# Shaping a minibinder for a helical DUF342 surface

A helical surface that mixes greasy side chains with charged and polar ones poses a chemical problem: a binder must cover the hydrocarbon without stranding groups that would rather face water. Here the surface belongs to a DUF342 domain-containing protein from Enterococcaceae, and the binder is a 90-residue miniprotein.

Target sequence: MGNKNEQERSRNNRLISEKERNIDELSDDRRKLEDSLLFLNDHLQRGYRSLTSINEEDLRDGDHETLRLQRMNEEQEQLFHRHLQETEEEVLESYRSQRKVLDGEIEKLHKKRSEIPWD

Starting binder: MSKVEKLKKKIKKIKKDFKKEFKKGKKKGKSSKAKQYLKKAEEFVKPVLESIEDILKFTKSEKVLELLEELLEDAKEGVKNNYKKIKKKK

The two are predicted to dock like this:
């Protein structure tokens, strides 16, 4: 019933299934993280527009202090876009790295399984 | 303390600080412009904090957490600087 070769094949199959579940979980986490980053980008963009709306009248009047604050807000908005792009790139790179490891482990397990003798 | 726990603690502090400012803004004697500003500040800060809390559910990456902390500080500073201007002008 459970000879050594069949037990090794069964153990190998369980490991492959575990790695496949890990890939599914990794993909789900990446998707959720990317969605949350899109929401963050939208909220930050709306937030900086709200600061502009507060300053709108004084900007039309050419107020020097308000012009300086608006320039600071615009610089900060540019910086957040840069950091958000870096975050998105880091998320993708992390996914690719972890996916490559899992794919390699599955490939090795498939090769090992194909080498197990049949009785 | 993990980076995630440190950031969660900072988020709690920011929430507490903004609750204090919102209470002050509701007090009698505040100008209509100051009240309007506090409403806009809440509309900015609250969704940002919620988005960061959601992101913390899915990553432990130190680089991502550093970038999120910097974004949060920038948003907080922007709100603070614009509020100072409104307070001065009344």
């Amino acid at each position: 019933m459970g000879n050594k070769n069949e037990q090794e094949r069964s153990r190998n199959n369980r490991l492959i299934s575990e790695k496949e579940r890990n890939i599914d979980e990794l993909s789900d986490d990446r998707r959720k993280l990317e969605d949350s980053l899109l929401f963050l980008n939208d909220h930050l963009q709306r937030g900086y527009r709200s600061l502009t709306s507060i300053n709108e009248e004084d900007l039309r009047d050419g107020d020097h202090e308000t012009l300086r604050l608006q320039r600071m807000n615009e610089e900060q908005e540019q910086l957040f876009h840069r950091h958000l792009q870096e975050t998105e790139e880091e998320v993708l790179e992390s996914y690719r790295s972890q996916r490559k490891v899992l794919d390699g482990e599955i490939e090795k397990l498939h090769k090992k399984r194909s080498e197990i003798p049949w009785d | 303390m993990s980076k995630v726990e440190k950031l969660k603690k900072k988020i709690k502090k920011i929430k507490k600080d903004f609750k204090k400012e919102f209470k002050k803004g509701k007090k009698k004697g505040k100008s209509s412009k100051a009240k309007q500003y506090l409403k806009k500040a809440e509309e900015f800060v609250k969704p940002v904090l919620e988005s960061i809390e959601d992101i913390l559910k899915f990553t432990k990456s130190e680089k991502v957490l550093e970038l999120l902390e910097e974004l949060l500080e920038d948003a907080k500073e922007g709100v603070k600087n614009n509020y100072k201007k409104i307070k001065k002008k009344k």

Every structure and binding effect described here is computed rather than measured. Each design adds mutations to the running best and is compared with it, beginning with the starting binder. Mutations always refer to the binder.

## S61D and G78P

What verdict would you give S61D with G78P for predicted binding? Favourable; modelled binding goes up. In the loop between the binder's second and third helices, S61 only grazes target E90, whereas aspartate hydrogen-bonds to target S94, despite sitting near E90's like charge. In the third helix, G78 skims target L51 and Q76, while proline rests against target Y48. Binder D74 also gains contact with target F80. Either mutation could be responsible, and both carry forward.

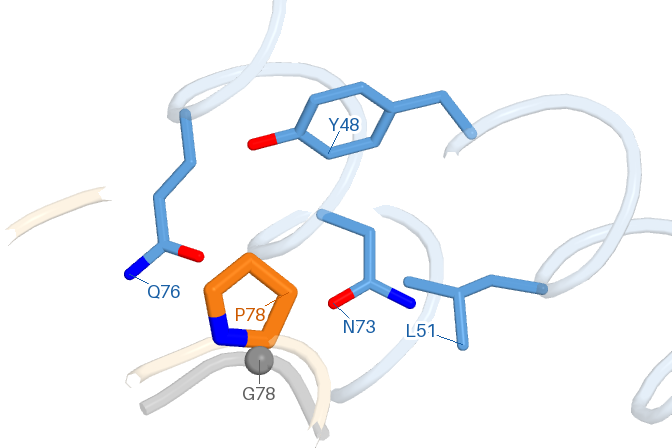
G78P is shown with target Y48, L51, N73 and Q76, with the old side chain gray, the new one orange and target residues blue. Each close-up shows one of several predicted models, with close polar atoms joined by dashes; a bond that most other predictions lack is treated as absent in the text.

## F58Y

Is the F58Y variant predicted to be a stronger or weaker binder than the running best? Neither, about on par with it. Near the end of the binder's second helix, both rings lie against target K32 and L33. The added hydroxyl finds no hydrogen-bond partner on the target, and phenylalanine stays.

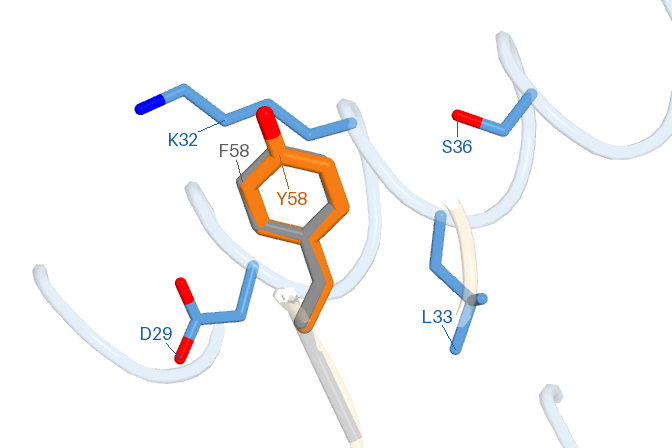
F58Y is shown with target D29, K32, L33 and S36.

## F58I

If the F58I variant were made, would it be expected to lose grip on the target? No, its predicted grip stays about the same. Isoleucine keeps the ring's contacts with target K32 and L33 and also reaches D29, suggesting that aromaticity is unnecessary here. The running best is unchanged.

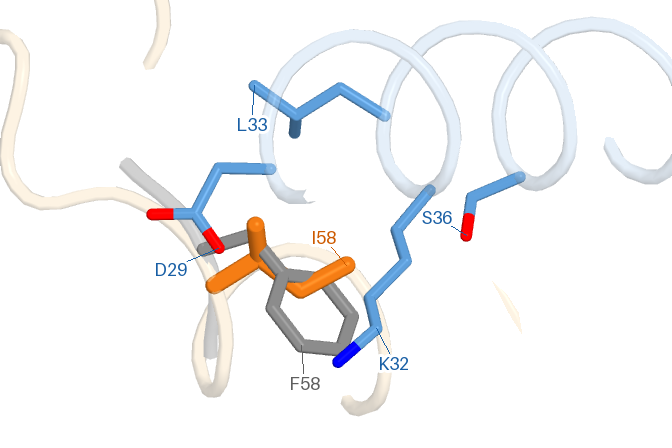
F58I is shown with target D29, K32, L33 and S36.

## V64F and K89R

How would you judge V64F with K89R for predicted binding? Strongly unfavourable; modelled binding drops sharply. Binder V64, early in the third helix, normally sits against target E90, and K89, in the tail, brushes target D58 and D63. The mutant yields no reliable bound arrangement, so there are no new contacts to read. A phenyl ring may be too bulky for valine's space, but arginine's part cannot be separated out. Both mutations are dropped.

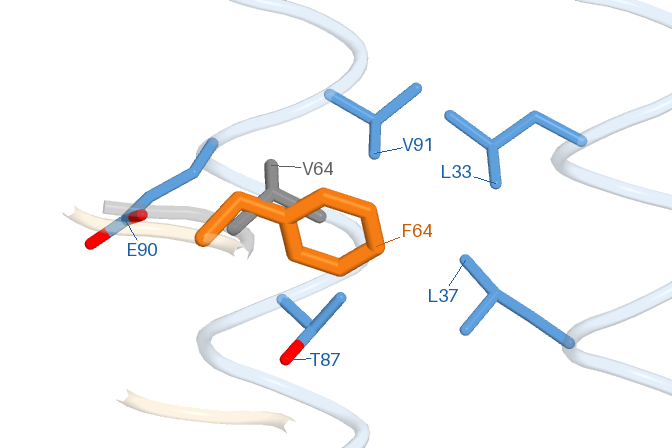
V64F is shown with target L33, L37, T87, E90 and V91.

## F44L and F58Q

Does F44L with F58Q make a stronger or weaker predicted binder than the running best? Weaker. In the binder's second helix, F44 covers target L44, G47, Y48 and L51, but leucine holds only G47 and Y48. Glutamine at 58 keeps the old contacts and hydrogen-bonds to target S36 and the L33 backbone. Meanwhile, binder N82 loses its contact with target L51 and its hydrogen bond to N55. Lost packing may outweigh the new bonds, though neither mutation is tested alone. Neither is kept.

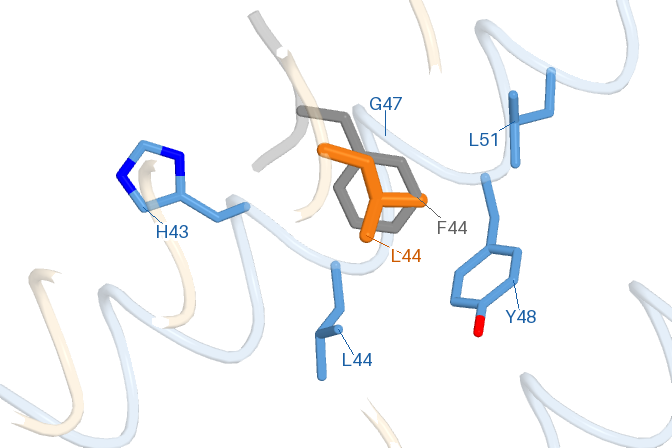
F44L is shown with target H43, L44, G47, Y48 and L51.

## D54L

Would a D54L variant be expected to lose grip on the target? Yes, its modelled grip loosens. Binder D54, in the second helix, hardly reaches target S36, while leucine settles against it. That added contact does not explain the decline. Perhaps a greasy side chain is poorly suited to a polar neighbour at the rim. Aspartate stays.

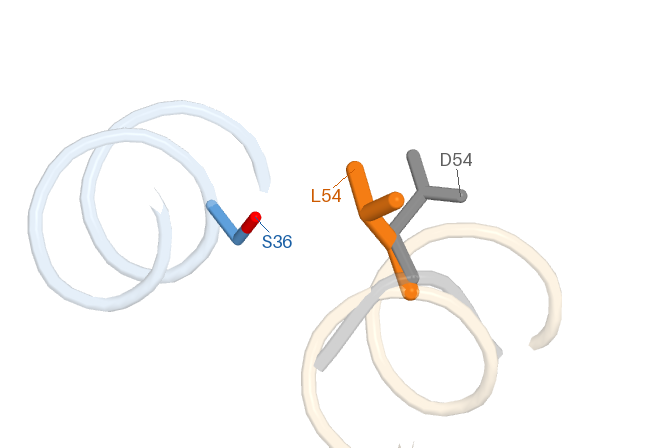
D54L is shown with target S36.

## E70N

What is your verdict on E70N for predicted binding? Favourable; computed binding rises. In the binder's third helix, E70 touches and hydrogen-bonds to target H83, and the shorter, neutral asparagine keeps only the touch. Elsewhere, binder Y37, L67 and L71 gain contacts with target L51, E90 and T87, respectively. Shedding length or charge may let the helices settle together, repaying the lost bond. E70N joins the running best.

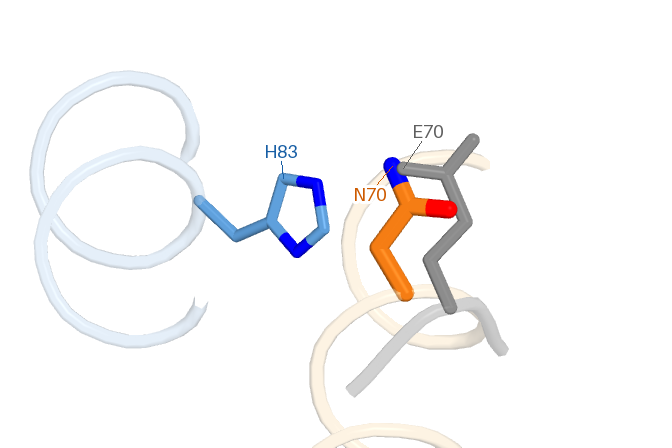
E70N is shown with target H83.

## S51T

Is the S51T variant a stronger or weaker binder than the running best in the predictions? Much stronger. Binder S51, in the second helix, contacts target L40, and threonine extends this to S36 and F39. Binder F44 gains packing and a backbone hydrogen bond with target H43, although P78 leaves target Y48. Threonine's extra methyl group probably fills space beside the hydrophobic side chains while preserving the hydroxyl. It carries forward.

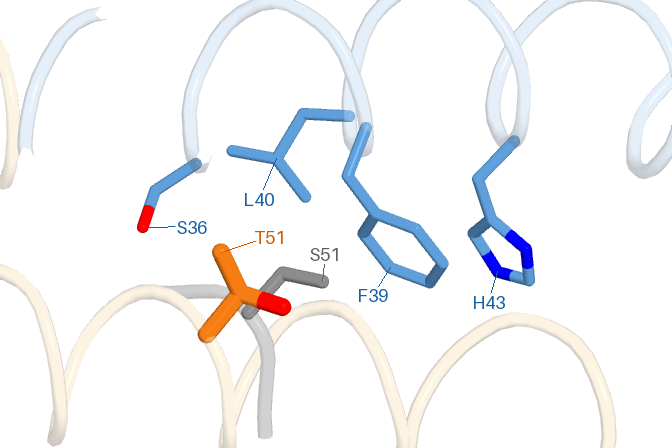
S51T is shown with target S36, F39, L40 and H43.

## E43K

If E43K were made, should the binder lose grip on the target? No, its predicted grip is about the same. Binder E43, in the second helix, only skims target H43, and lysine has no lasting target contact. Binder V48, I52 and L71 gain packing, while K33 and Q36 leave target I54 and F44 loses its backbone hydrogen bond. This side chain probably faces mostly water, making its charge unimportant. Glutamate stays.

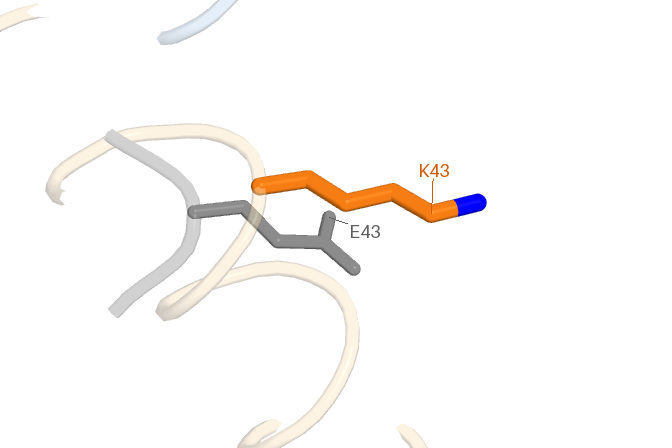
E43K is shown with no target residue near enough to be drawn.

## F44E and K85M

What verdict would you give F44E with K85M for predicted binding? Unfavourable; modelled binding goes down. Binder F44 lies against target H43, L44, G47 and Y48, whereas glutamate touches only R46 and G47 and loses the backbone hydrogen bond. Late in the third helix, methionine removes K85's like-charge encounter with target R68 and trades contact with M72 for E65 and L69. Putting a charge on the largely hydrophobic patch by position 44 is a plausible cause, but it is not isolated. Both mutations are dropped.

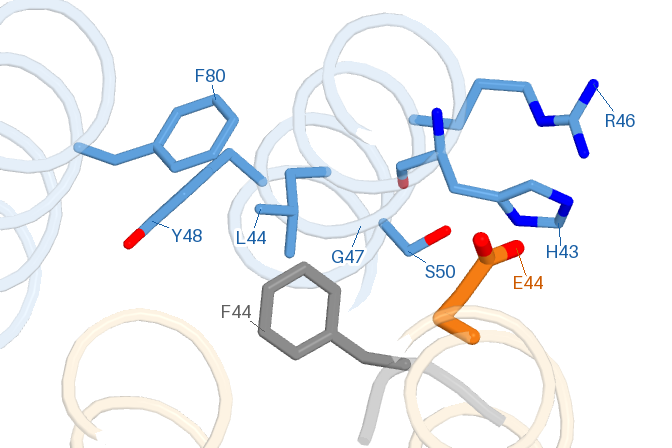
F44E is shown with target H43, L44, R46, G47, Y48, S50 and F80.

## F44I and L71I

Is the F44I and L71I variant predicted to bind more strongly or more weakly than the running best? More strongly. Isoleucine at 44 gives up the ring's packing on target H43 and L44, but keeps G47, Y48 and the backbone hydrogen bond, and reaches L51. In the third helix, isoleucine at 71 retains leucine's contacts with target F80, H83 and L84 while releasing T87. Binder K40, E43 and D74 also gain contacts, though a few others lapse. Branching close to the backbone may fit these patches well, but the credit belongs to the pair. Both carry forward.

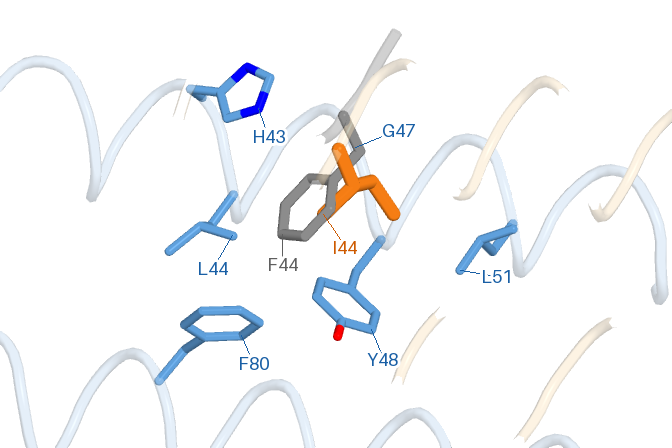
F44I is shown with target H43, L44, G47, Y48, L51 and F80.

## F58H

Would the F58H variant be expected to lose grip? No, its modelled grip is about level. Binder F58 now rests on target D29 and K32. Histidine keeps both, adds L33 and hydrogen-bonds to D29, but binder K40 loses its hydrogen bond to target S50 and I44 leaves target Y48. Gains and losses may cancel, and phenylalanine stays.

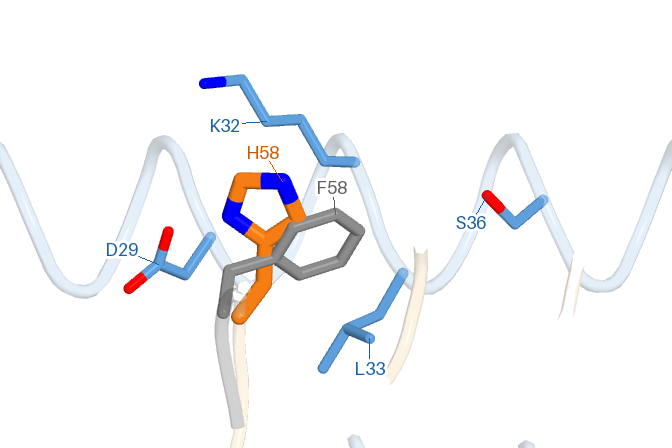
F58H is shown with target D29, K32, L33 and S36.

## Q36A and F58H

How would you rate Q36A with F58H for predicted binding? Neutral; computed binding is flat. At position 36 in the binder's second helix, glutamine and alanine alike scarcely touch target I54. Histidine again adds L33 contact and a hydrogen bond to target D29, and binder K40 again loses its bond to target S50. Since F58H alone is also neutral, the glutamine appears to contribute little. Neither mutation is kept.

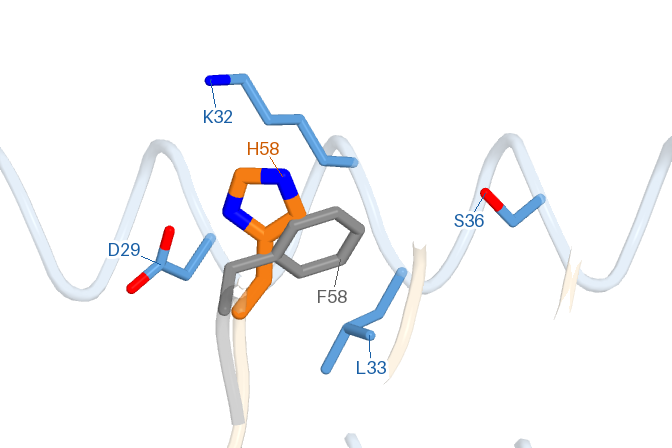
F58H, here paired with Q36A, is shown with target D29, K32, L33 and S36.

## K40E and L67K

Does K40E with L67K give a stronger or weaker predicted binder than the running best? Neither, roughly its equal. Binder K40, in the second helix, hydrogen-bonds to target S50 and lies along S50, L51 and I54, while glutamate keeps only L51 and I54. In the third helix, lysine preserves L67's contacts with target E86, T87 and E90 without forming a salt bridge. The hydrocarbon stems probably do the packing at both positions. The running best stands.

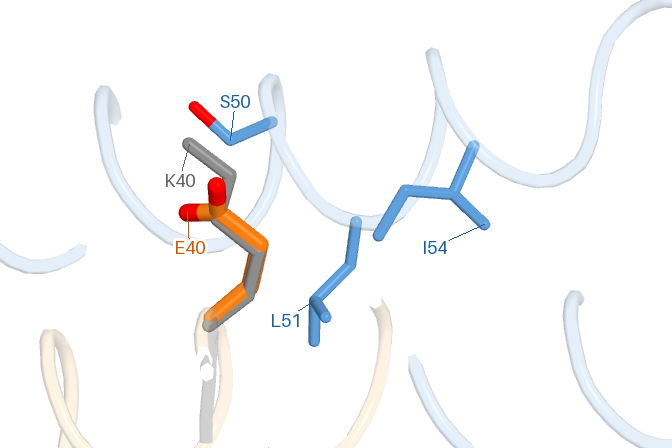
K40E is shown with target S50, L51 and I54.

## L67K and K85Y

If L67K and K85Y were made together, would the predicted grip loosen? No, it stays about the same. Lysine at 67 again matches leucine's contacts with target E86, T87 and E90. Tyrosine keeps K85's contact with target M72, and both touches and hydrogen-bonds to R68. Binder K89 gains a salt bridge to target D63, while K40 loses its bond to S50. These polar gains may be too exposed to water to count for much. Neither mutation carries forward.

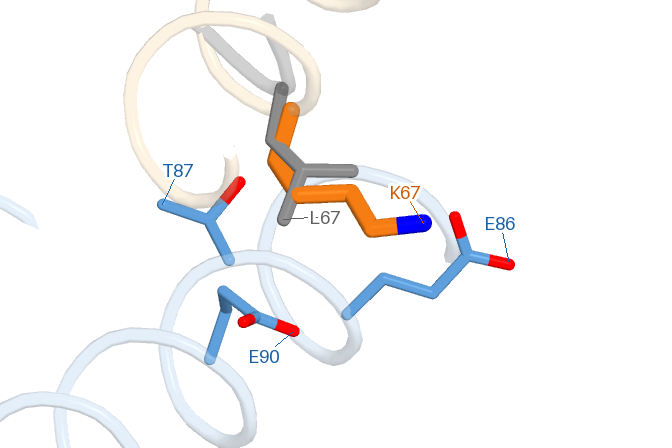
L67K is shown with target E86, T87 and E90.

## G29A and I55M

What verdict fits G29A with I55M for predicted binding? Neutral; modelled binding holds steady. Binder position 29 lies in a loop and makes no persistent target contact as glycine or alanine. In the second helix, I55 meets target L33 and S36, and the longer methionine also reaches L37, while binder K40 loses its bond to target S50. Either hydrophobic side chain seems to serve at 55. The running best is retained.

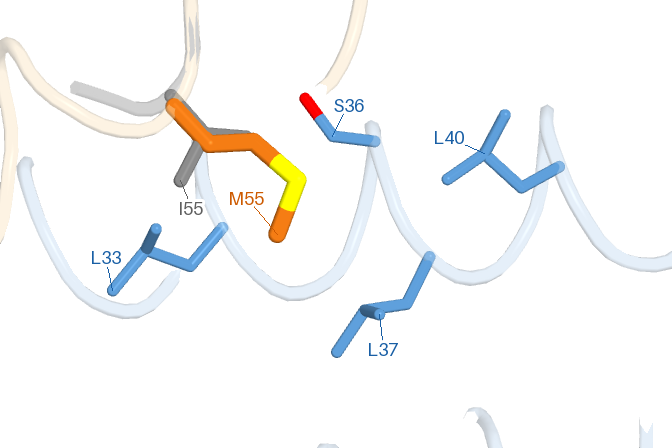
I55M is shown with target L33, S36, L37 and L40.

## F58L

Is the F58L variant expected to bind more strongly or more weakly than the running best? Neither, about on par. Leucine keeps the ring's contact with target K32 and exchanges D29 for L33. This end of the interface appears to accept varied shapes, and phenylalanine stays.

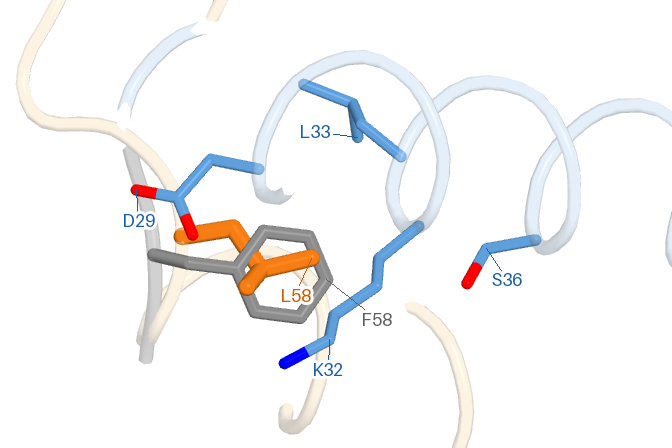
F58L is shown with target D29, K32, L33 and S36.

## The resulting binder

The best design overall carries F44I, S51T, S61D, E70N, L71I and G78P. It is predicted to bind far better than the starting binder, with a confidently modelled interface.

Final binder: MSKVEKLKKKIKKIKKDFKKEFKKGKKKGKSSKAKQYLKKAEEIVKPVLETIEDILKFTKDEKVLELLENILEDAKEPVKNNYKKIKKKK

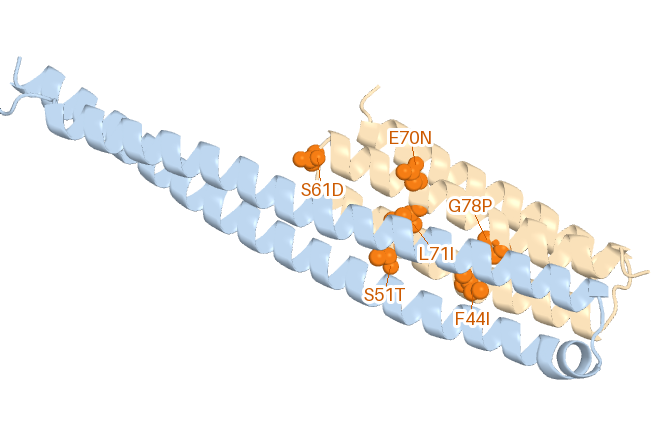
The whole final complex shows the target in pale blue, the binder in pale orange and side chains that differ from the start as orange spheres.

## What this target wants

The predictions favour compact, mostly hydrophobic side chains along the binder's second and third helices. Threonine at 51, against target S36 and L40, gives the clearest gain. Isoleucines at 44 and 71 are favoured as a pair, the first over target G47, Y48 and L51, the second over F80, H83 and L84. Binder Y37, P47, V48, I55 and V64 complete the main packing surface.

Among polar positions, the predictions prefer asparagine to glutamate at 70, beside target H83. They also favour aspartate at 61, which hydrogen-bonds to target S94, when introduced with proline at 78. Position 58 accepts several aromatic or aliphatic side chains, and the mutations tried at 29, 36, 40, 43, 55 and 67 leave predicted binding about level. An extra hydrogen bond is no guarantee of improvement.

The predictions argue against leucine at 54. They also counsel caution with leucine or glutamate at 44 and especially with phenylalanine at 64, although each of those is seen only alongside another mutation.